Changing an antibody Fv against acyl carrier protein

The target was a bacterial acyl carrier protein: MTDEIKLELLADLFECEVEDLSAEMSVDEIENWDSMTKLSLIVLMDDECGKTLTSDGIKAFKTVRDIMDFMG

The starting design, numbered sequentially along each chain, was: VH: QVQLVQSGAEVKKPGASVKVSCKASGYEGTLYVIHWVRQAPGQGLEWMGWIFFNVDFINFAQIFQGRVTLTRDTSISTAYMDLNRLKSDDTAVYYCARDPDYGARSLLFILAVWGAGTTVTVSS VL: DIQMTQSPSSLSASVGDRVTITCQASQDIGSYLNWYQQQPGKAPKLLIYDASQLQTGVPSRFSGSGSGTDFTFTISSLQPEDIGTYYCQQFYRGLTFGGGTKLEIK

Predicted starting complex, target first:
């Protein structure tokens, strides 16, 4: 999965334009970094990436790059 | 068909705790959310929280923080809601509900399947 | 928290009437809104999801419309079995129910 596709999936999930999302962004800069979005991310990782994301895994994410690296 | 079966009615004194169970059947996976909603007599619906059944991931309405514990046992497909330090205004019917089907992220917060409710009465 | 204001709080209508219930969000919630029916003594039942999508098995006389902050739920021709209380619920940020609209049959 390319970085471009990863950013497109994450932009859709974060309800923002892909042009406004970058790998260097802190997760704290994501406007809707809340429990509902985190749950949607867990489901996205299973559905699109074949990865099991846990609560501890989510807590470890500091940047969008960290999320993208987990996506594979 | 997905069904949610709740435990029976409870009568409690103020200061006690209650644990309501919600057993899911008719679906073999764990990728779903169980929501808890209560309704005091003559009142509207009040969302309490949700638990994701696959991994132990939880969220509560702020007014219940510190009083509500949500757990699940995947081996028997059962979710639990514990409410402690009960007050008389906690008298309500407590419902569990879940999303229609796993497969779409946007559906997780749509309460398509409901249990029949568990009446909890808190009286002195 | 996002507040949901339903109007009216109650209404009375005759079989065959067109019934309209509104729900207003305290902020833009897009189309992240559901409608539920609760008949007396029963659990709530999902009717409409994502503002306008009819749930499987729900009669076509029920419909929903709107986006942003203003939403409308309509029963095109009221039937005796439509008695109950109707609730909107947002899921844009957290989950919040409206106060409900009690529908009685004359």
């Amino acid at each position: 999965m390319t970085d471009e596709i990863k950013l497109e999936l994450l932009a859709d999930l974060f309800e923002c334009e892909v042009e406004d999302l970058s790998a260097e962004m802190s997760v704290d800069e994501i406007e809707n970094w809340d429990s509902m979005t985190k749950l949607s991310l867990i489901v996205l990782m299973d559905d699109e990436c074949g990865k099991t994301l846990t609560s501890d895994g989510i807590k470890a994410f500091k940047t969008v790059r960290d999320i993208m690296d987990f996506m594979g | 068909q997905v069904q949610l079966v709740q435990s029976g009615a409870e009568v409690k004194k103020p200061g006690a705790s209650v644990k309501v169970s919600c057993k899911a059947s008719g679906y073999e996976g764990t990728l779903y959310v169980i929501h808890w909603v209560r309704q005091a007599p003559g009142q509207g619906l009040e969302w309490m929280g949700w638990i994701f059944f696959n991994v132990d991931f939880i969220n509560f309405a702020q007014i219940f923080q510190g009083r509500v514990t949500l757990t699940r046992d995947t081996s028997i497909s059962t979710a639990y809601m514990d409410l402690n330090r009960l007050k008389s205004d906690d008298t309500a019917v407590y419902y569990c509900a879940r999303d229609p089907d796993y497969g779409a992220r946007s559906l997780l917060f749509i309460l398509a399947v409901w249990g029949a409710g568990t009446t909890v009465t808190v009286s002195s | 928290d996002i507040q949901m204001t339903q109007s009216p709080s109650s209404l009375s209508a005759s079989v065959g009437d067109r019934v309209t219930i509104t729900c207003q969000a305290s902020q833009d919630i897009g189309s992240y809104l559901n409608w539920y029916q609760q008949q007396p003594g029963k659990a709530p039942k999902l009717l409409i999801y994502d503002a306008s999508q009819l749930q499987t098995g729900v009669p076509s006389r029920f419909s929903g419309s709107g986006s942003g902050t203003d939403f409308t739920f309509t029963i095109s021709s009221l039937q005796p079995e439509d008695i109950g209380t109707y609730y909107c619920q947002q899921f844009y940020r957290g989950l919040t129910f409206g106060g409900g609209t009690k529908l009685e049959i004359k």

Every structure and binding outcome described here came from computed predictions, and none was measured.

The first candidate carried VH L111M, and predicted binding was about the same. Neither leucine nor methionine at this CDR-H3 position made steady contact with the target, so exchanging one hydrophobic side chain for another probably mattered little. The starting design stayed in place.

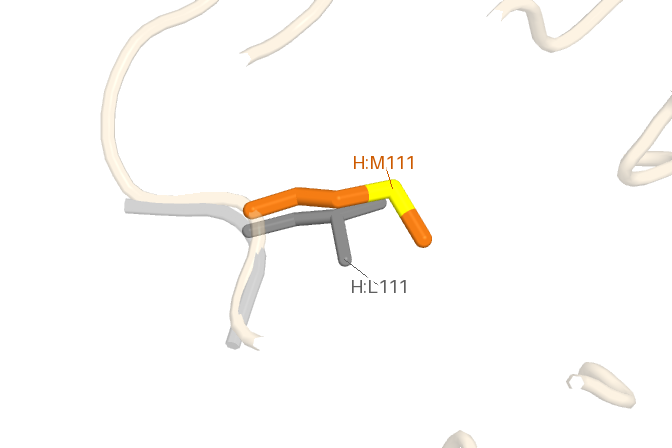
VH L111M is shown with the old side chain in gray and the new one in orange; target residues, blue in these close-ups, are too distant to be drawn here. These views use one predicted model apiece and draw its polar contacts as dashes; the text goes by what most predictions agree on, which may be fewer bonds.

Introduced into the starting design, VH N54K improved predicted binding. The asparagine in CDR-H2 had made no lasting contact, whereas the longer, positively charged lysine lay against target D46 and formed a salt bridge with it. VH F57 also gained a contact with target I58. Pairing with an acidic side chain was the likely benefit, and this became the best design so far.

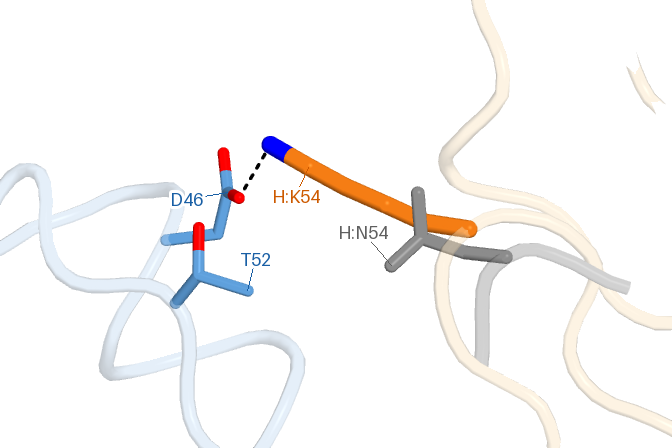
VH N54K is shown with target D46 and T52.

With VL Y92N, predicted affinity was roughly maintained. The CDR-L3 tyrosine had only grazed target E15, and the asparagine only grazed target M36. The aromatic ring apparently contributed little here. The change was not kept.

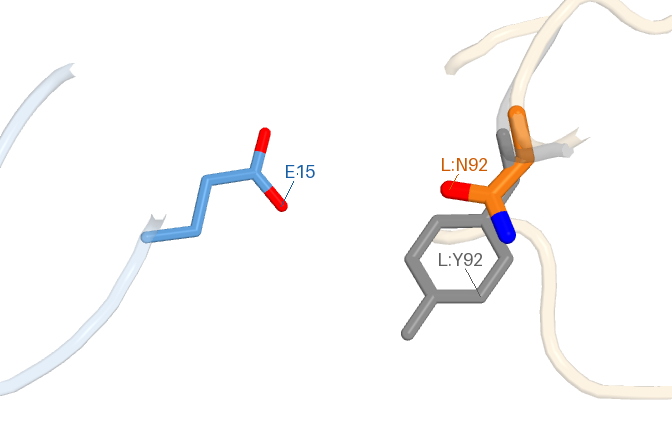
VL Y92N is shown with target E15.

The candidate combining VH F52Y, VH L108P and VL L95A was predicted to bind far more weakly. In CDR-H2, tyrosine kept the phenylalanine's contacts with target L39, I42 and V43, a hydrophobic patch on a helix. In CDR-H3, proline retained target L39 but lost V43, and in CDR-L3 the short alanine no longer reached target M36. Lost hydrophobic packing, perhaps with proline distorting its loop, was a plausible cause, although no change was tested alone. All were dropped.

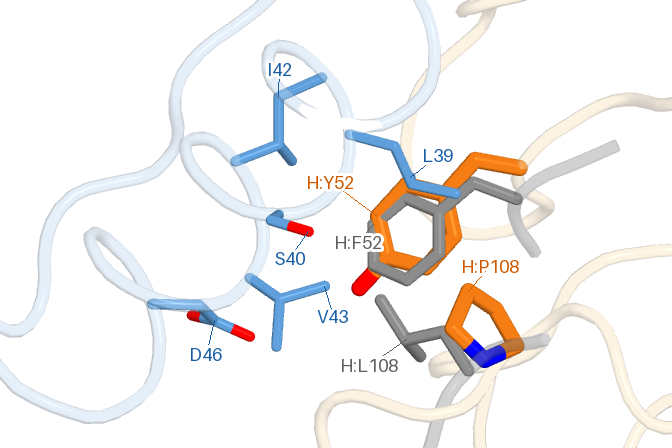
VH F52Y and VH L108P are shown with target L39, S40, I42, V43 and D46.

VL G94E left predicted binding essentially preserved. Glycine and glutamate both just brushed target M36, suggesting that this CDR-L3 position lay at the edge of the interface with room for a side chain. The best design so far still carried only VH N54K.

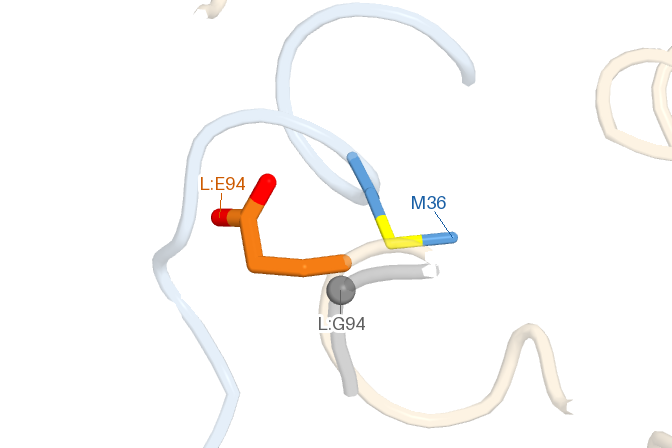
VL G94E is shown with target M36.

Added to that design, VH L107H was a predicted improvement. Neither side chain at this CDR-H3 position touched the target consistently, so the contacts did not explain the gain. An effect on loop shape was possible but not shown. The change was carried forward alongside VH N54K.

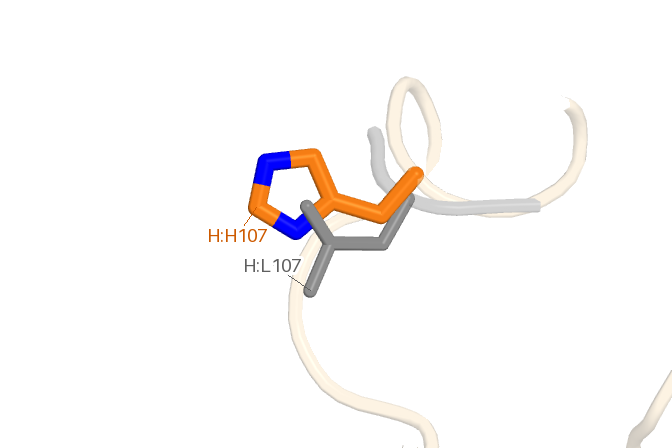
VH L107H is shown, with no target residue near enough to be drawn.

With VH W50M, VH V55F and VL R93Y together, predicted affinity worsened sharply. The complex could not be modelled reliably, so only the old contacts were informative. In CDR-H2, VH W50 had rested against target S35 and L39, and VH V55 against I42. In CDR-L3, VL R93 had touched target N32 and formed a salt bridge with D34. Removing a broad ring, crowding a small site or losing the charge could each have hurt. The candidate was set aside.

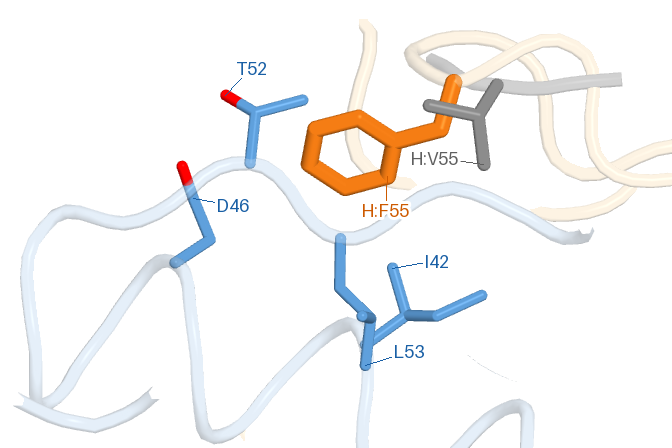
VH V55F is shown with target I42, D46, T52 and L53.

The combination of VH V55P, VL Y32W and VL Y92R also fell far below the best design so far in predicted affinity. Proline lost the valine's contact with target I42. In CDR-L1, tryptophan still touched target E15 but lost the tyrosine's hydrogen bond to it, while the new arginine merely skimmed target D34 and M36.

Elsewhere, VH Y32 gained contact with target V43 and hydrogen bonds to D46 and D47, but VH L31 lost target D46, VH W50 lost S35 and VH F57 lost K38. This suggested a shifted fit whose new contacts did not make up for the old ones. None of the changes was kept.

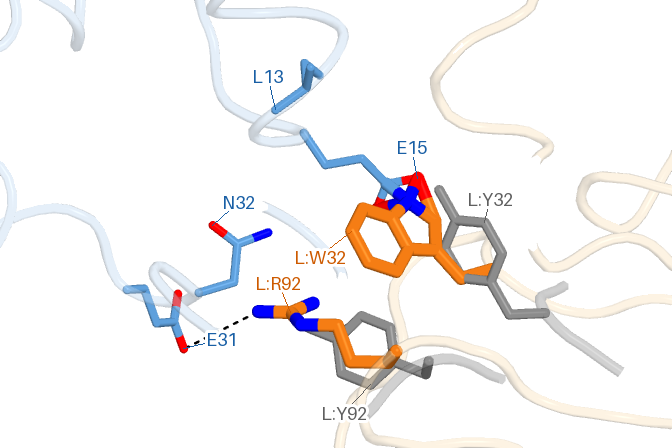
VL Y32W and VL Y92R are shown with target L13, E15, E31 and N32.

VH F52W, VH F57S and VH R105N together greatly diminished predicted binding, leaving no trustworthy model of the complex. VH F52 had covered target L39, I42 and V43, and VH F57, also in CDR-H2, had spanned target K38, L39, I42 and S55. In CDR-H3, VH R105 had laid its long side chain against target V43 and L44 while forming a salt bridge with E48. Small polar replacements were unlikely to do those jobs, and tryptophan may have been too bulky, but the effects could not be separated. The candidate was dropped.

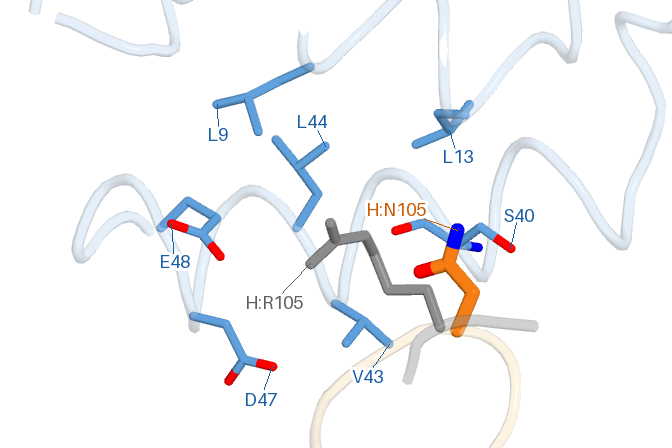
VH R105N is shown with nearby target residues, including V43, L44, D47 and E48.

Introduced together, VH F109L, VL Y32W and VL Y92I were a large setback for predicted binding. The CDR-H3 leucine kept target M36 but lost L39. The tryptophan touched target M36 instead of E15, again giving up the hydrogen bond, and the isoleucine made no steady contact. VH V33 picked up target L39, but VH W50 lost S35 and VH R105 lost its salt bridge to E48. Both candidates containing VL Y32W had fared badly, which hinted that the tyrosine hydroxyl mattered without proving it. These changes were not kept.

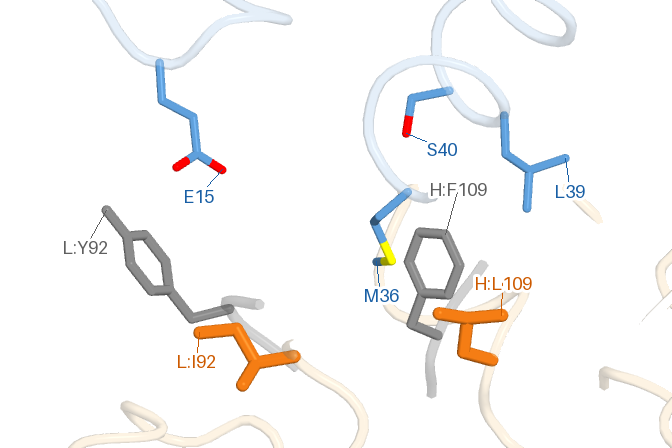
VH F109L and VL Y92I are shown with target E15, M36, L39 and S40.

With VH F57W, VH Y102F and VL G94S, predicted affinity worsened. Tryptophan kept the phenylalanine's contacts, added target I58 and formed a hydrogen bond to the backbone of target S35. VH position 102 in CDR-H3 stayed off the target, and VL position 94 still only brushed target M36. The contacts did not account for the decline, a reminder that more contacts need not mean a better design. The best design so far was unchanged.

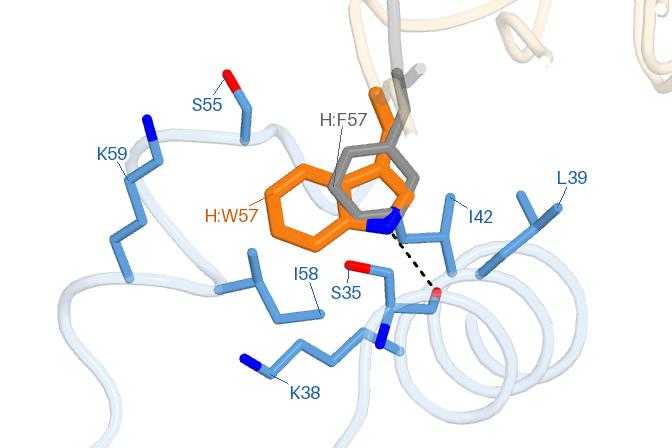
VH F57W is shown with target S35, K38, L39, I42, S55, I58 and K59.

VH F57A alone caused a large drop in predicted affinity, and the binder could no longer be placed on the target with confidence. Alanine's methyl group could hardly cover the surface that the ring had occupied across target K38, L39, I42 and S55. Because nothing else was changed, this was direct evidence that the predicted interface relied on VH F57. The phenylalanine stayed.

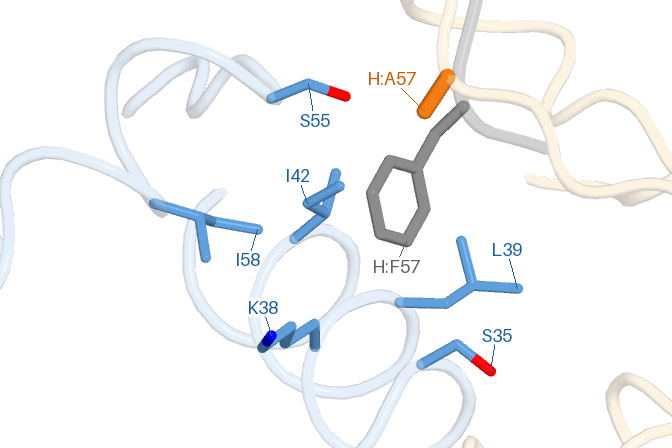
VH F57A is shown with target S35, K38, L39, I42, S55 and I58.

The candidate with VH F52L, VH F109L and VL G94K had greatly diminished predicted binding. VH L52 held target L39 and I42 but lost V43, VH L109 kept both M36 and L39, and VL K94 made no steady contact. VH L31 and V33 gained target V43 and L39, respectively, while contacts lapsed between VH K54 and target D46, VH R105 and target L44, and VL Y32 and target E15. The smaller leucines may have filled the hydrophobic center less well than the rings, disturbing its surroundings. The candidate was discarded.

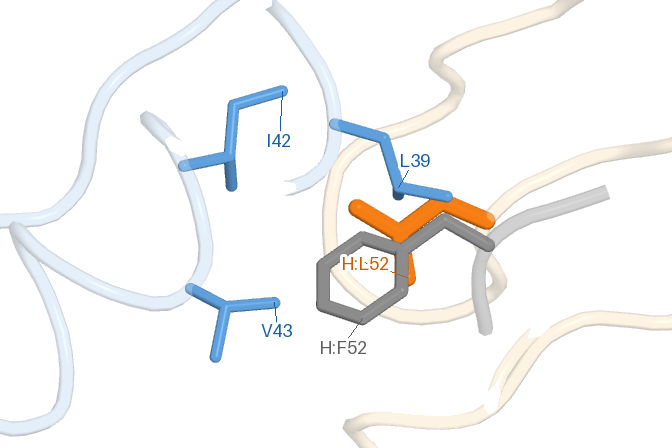
VH F52L is shown with target L39, I42 and V43.

Introduced as a group, VH A104L, VL G30R and VL G94N improved predicted binding. In CDR-L1, glycine had made no steady contact, but arginine reached target E15 in a loop and formed a salt bridge. VH position 104 in CDR-H3 remained off the target, VL N94 grazed target M36 as glycine had, and VH W50 gained contact with M36. The new charge pair was the most visible explanation, though it was not isolated. All three changes joined the best design so far.

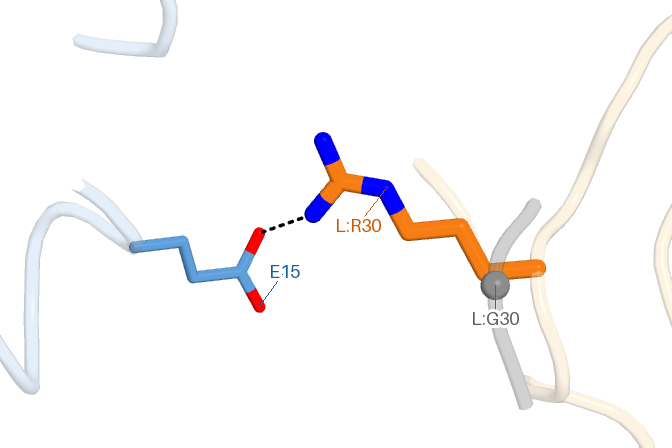
VL G30R is shown with target E15.

With VH L31K, VH F52Y and VH Y102G, predicted affinity improved. In CDR-H1, leucine had simply rested against target D46, whereas lysine formed salt bridges with both D46 and D47, a better chemical match for this acidic stretch of helix. VH K54 lost its close packing against target D46 but kept the salt bridge. VH Y52 preserved the contacts with target L39, I42 and V43, and VH position 102 still had no steady partner.

The lysine plausibly helped, although the gain belonged to the group. The result also suggested that VH F52Y had not been the main problem when combined with VH L108P and VL L95A. All three new changes were kept.

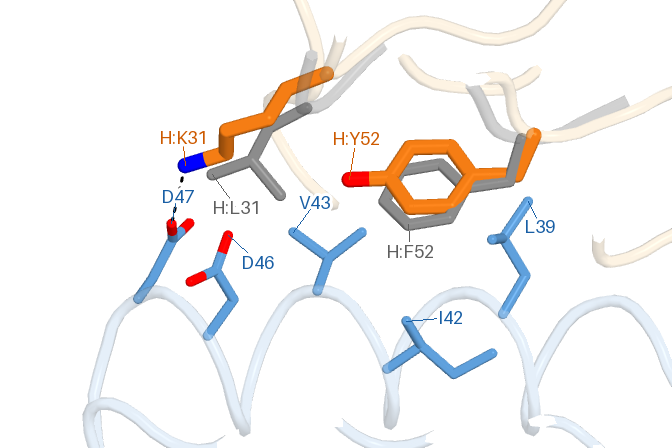
VH F52Y and VH L31K are shown with target L39, I42, V43, D46 and D47.

That candidate was the best overall, with a confidently modelled interface and far better predicted binding than the start. It carried VH L31K, F52Y, N54K, Y102G, A104L and L107H, plus VL G30R and G94N: VH: QVQLVQSGAEVKKPGASVKVSCKASGYEGTKYVIHWVRQAPGQGLEWMGWIYFKVDFINFAQIFQGRVTLTRDTSISTAYMDLNRLKSDDTAVYYCARDPDGGLRSHLFILAVWGAGTTVTVSS VL: DIQMTQSPSSLSASVGDRVTITCQASQDIRSYLNWYQQQPGKAPKLLIYDASQLQTGVPSRFSGSGSGTDFTFTISSLQPEDIGTYYCQQFYRNLTFGGGTKLEIK

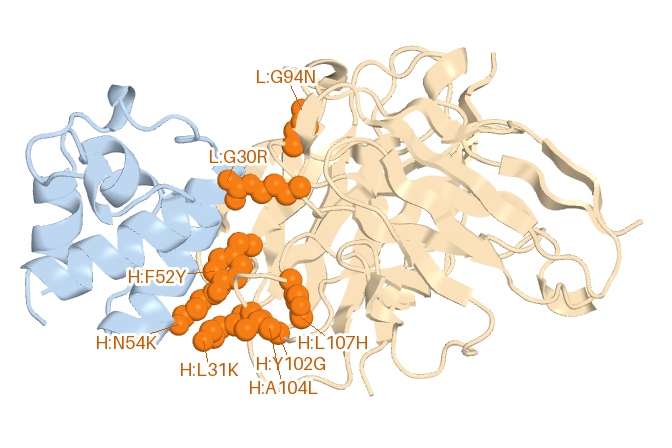
The final complex is shown with the target in pale blue, the binder in pale orange and the side chains that differ from the start as orange spheres.

The predictions favored a hydrophobic center bordered by positive charges. Target M36, L39, I42 and V43 were covered by aromatic VH W50, Y52, F57 and F109, supported by aliphatic VH V55, VH L108 and VL L95. The evidence was clearest for phenylalanine at VH 57, while VH 52 accepted phenylalanine or tyrosine.

Around that center, the predictions favored long basic side chains within reach of target acids: VH K31 at D46 and D47, VH K54 at D46, VH R105 at E48, and VL R30 at E15. VL R93 also paired with target E15 in the final model, having earlier paired with D34, and VL Y32 supplied a hydrogen bond to E15. Positive charge without a partner, as at VL 92 or 94, showed no benefit.

The changes to avoid, judging mostly from combined candidates, were shrinking the central hydrophobic side chains, putting proline at contact positions, enlarging the contacting phenylalanines or VL Y32 to tryptophan, and removing arginines that already formed salt bridges.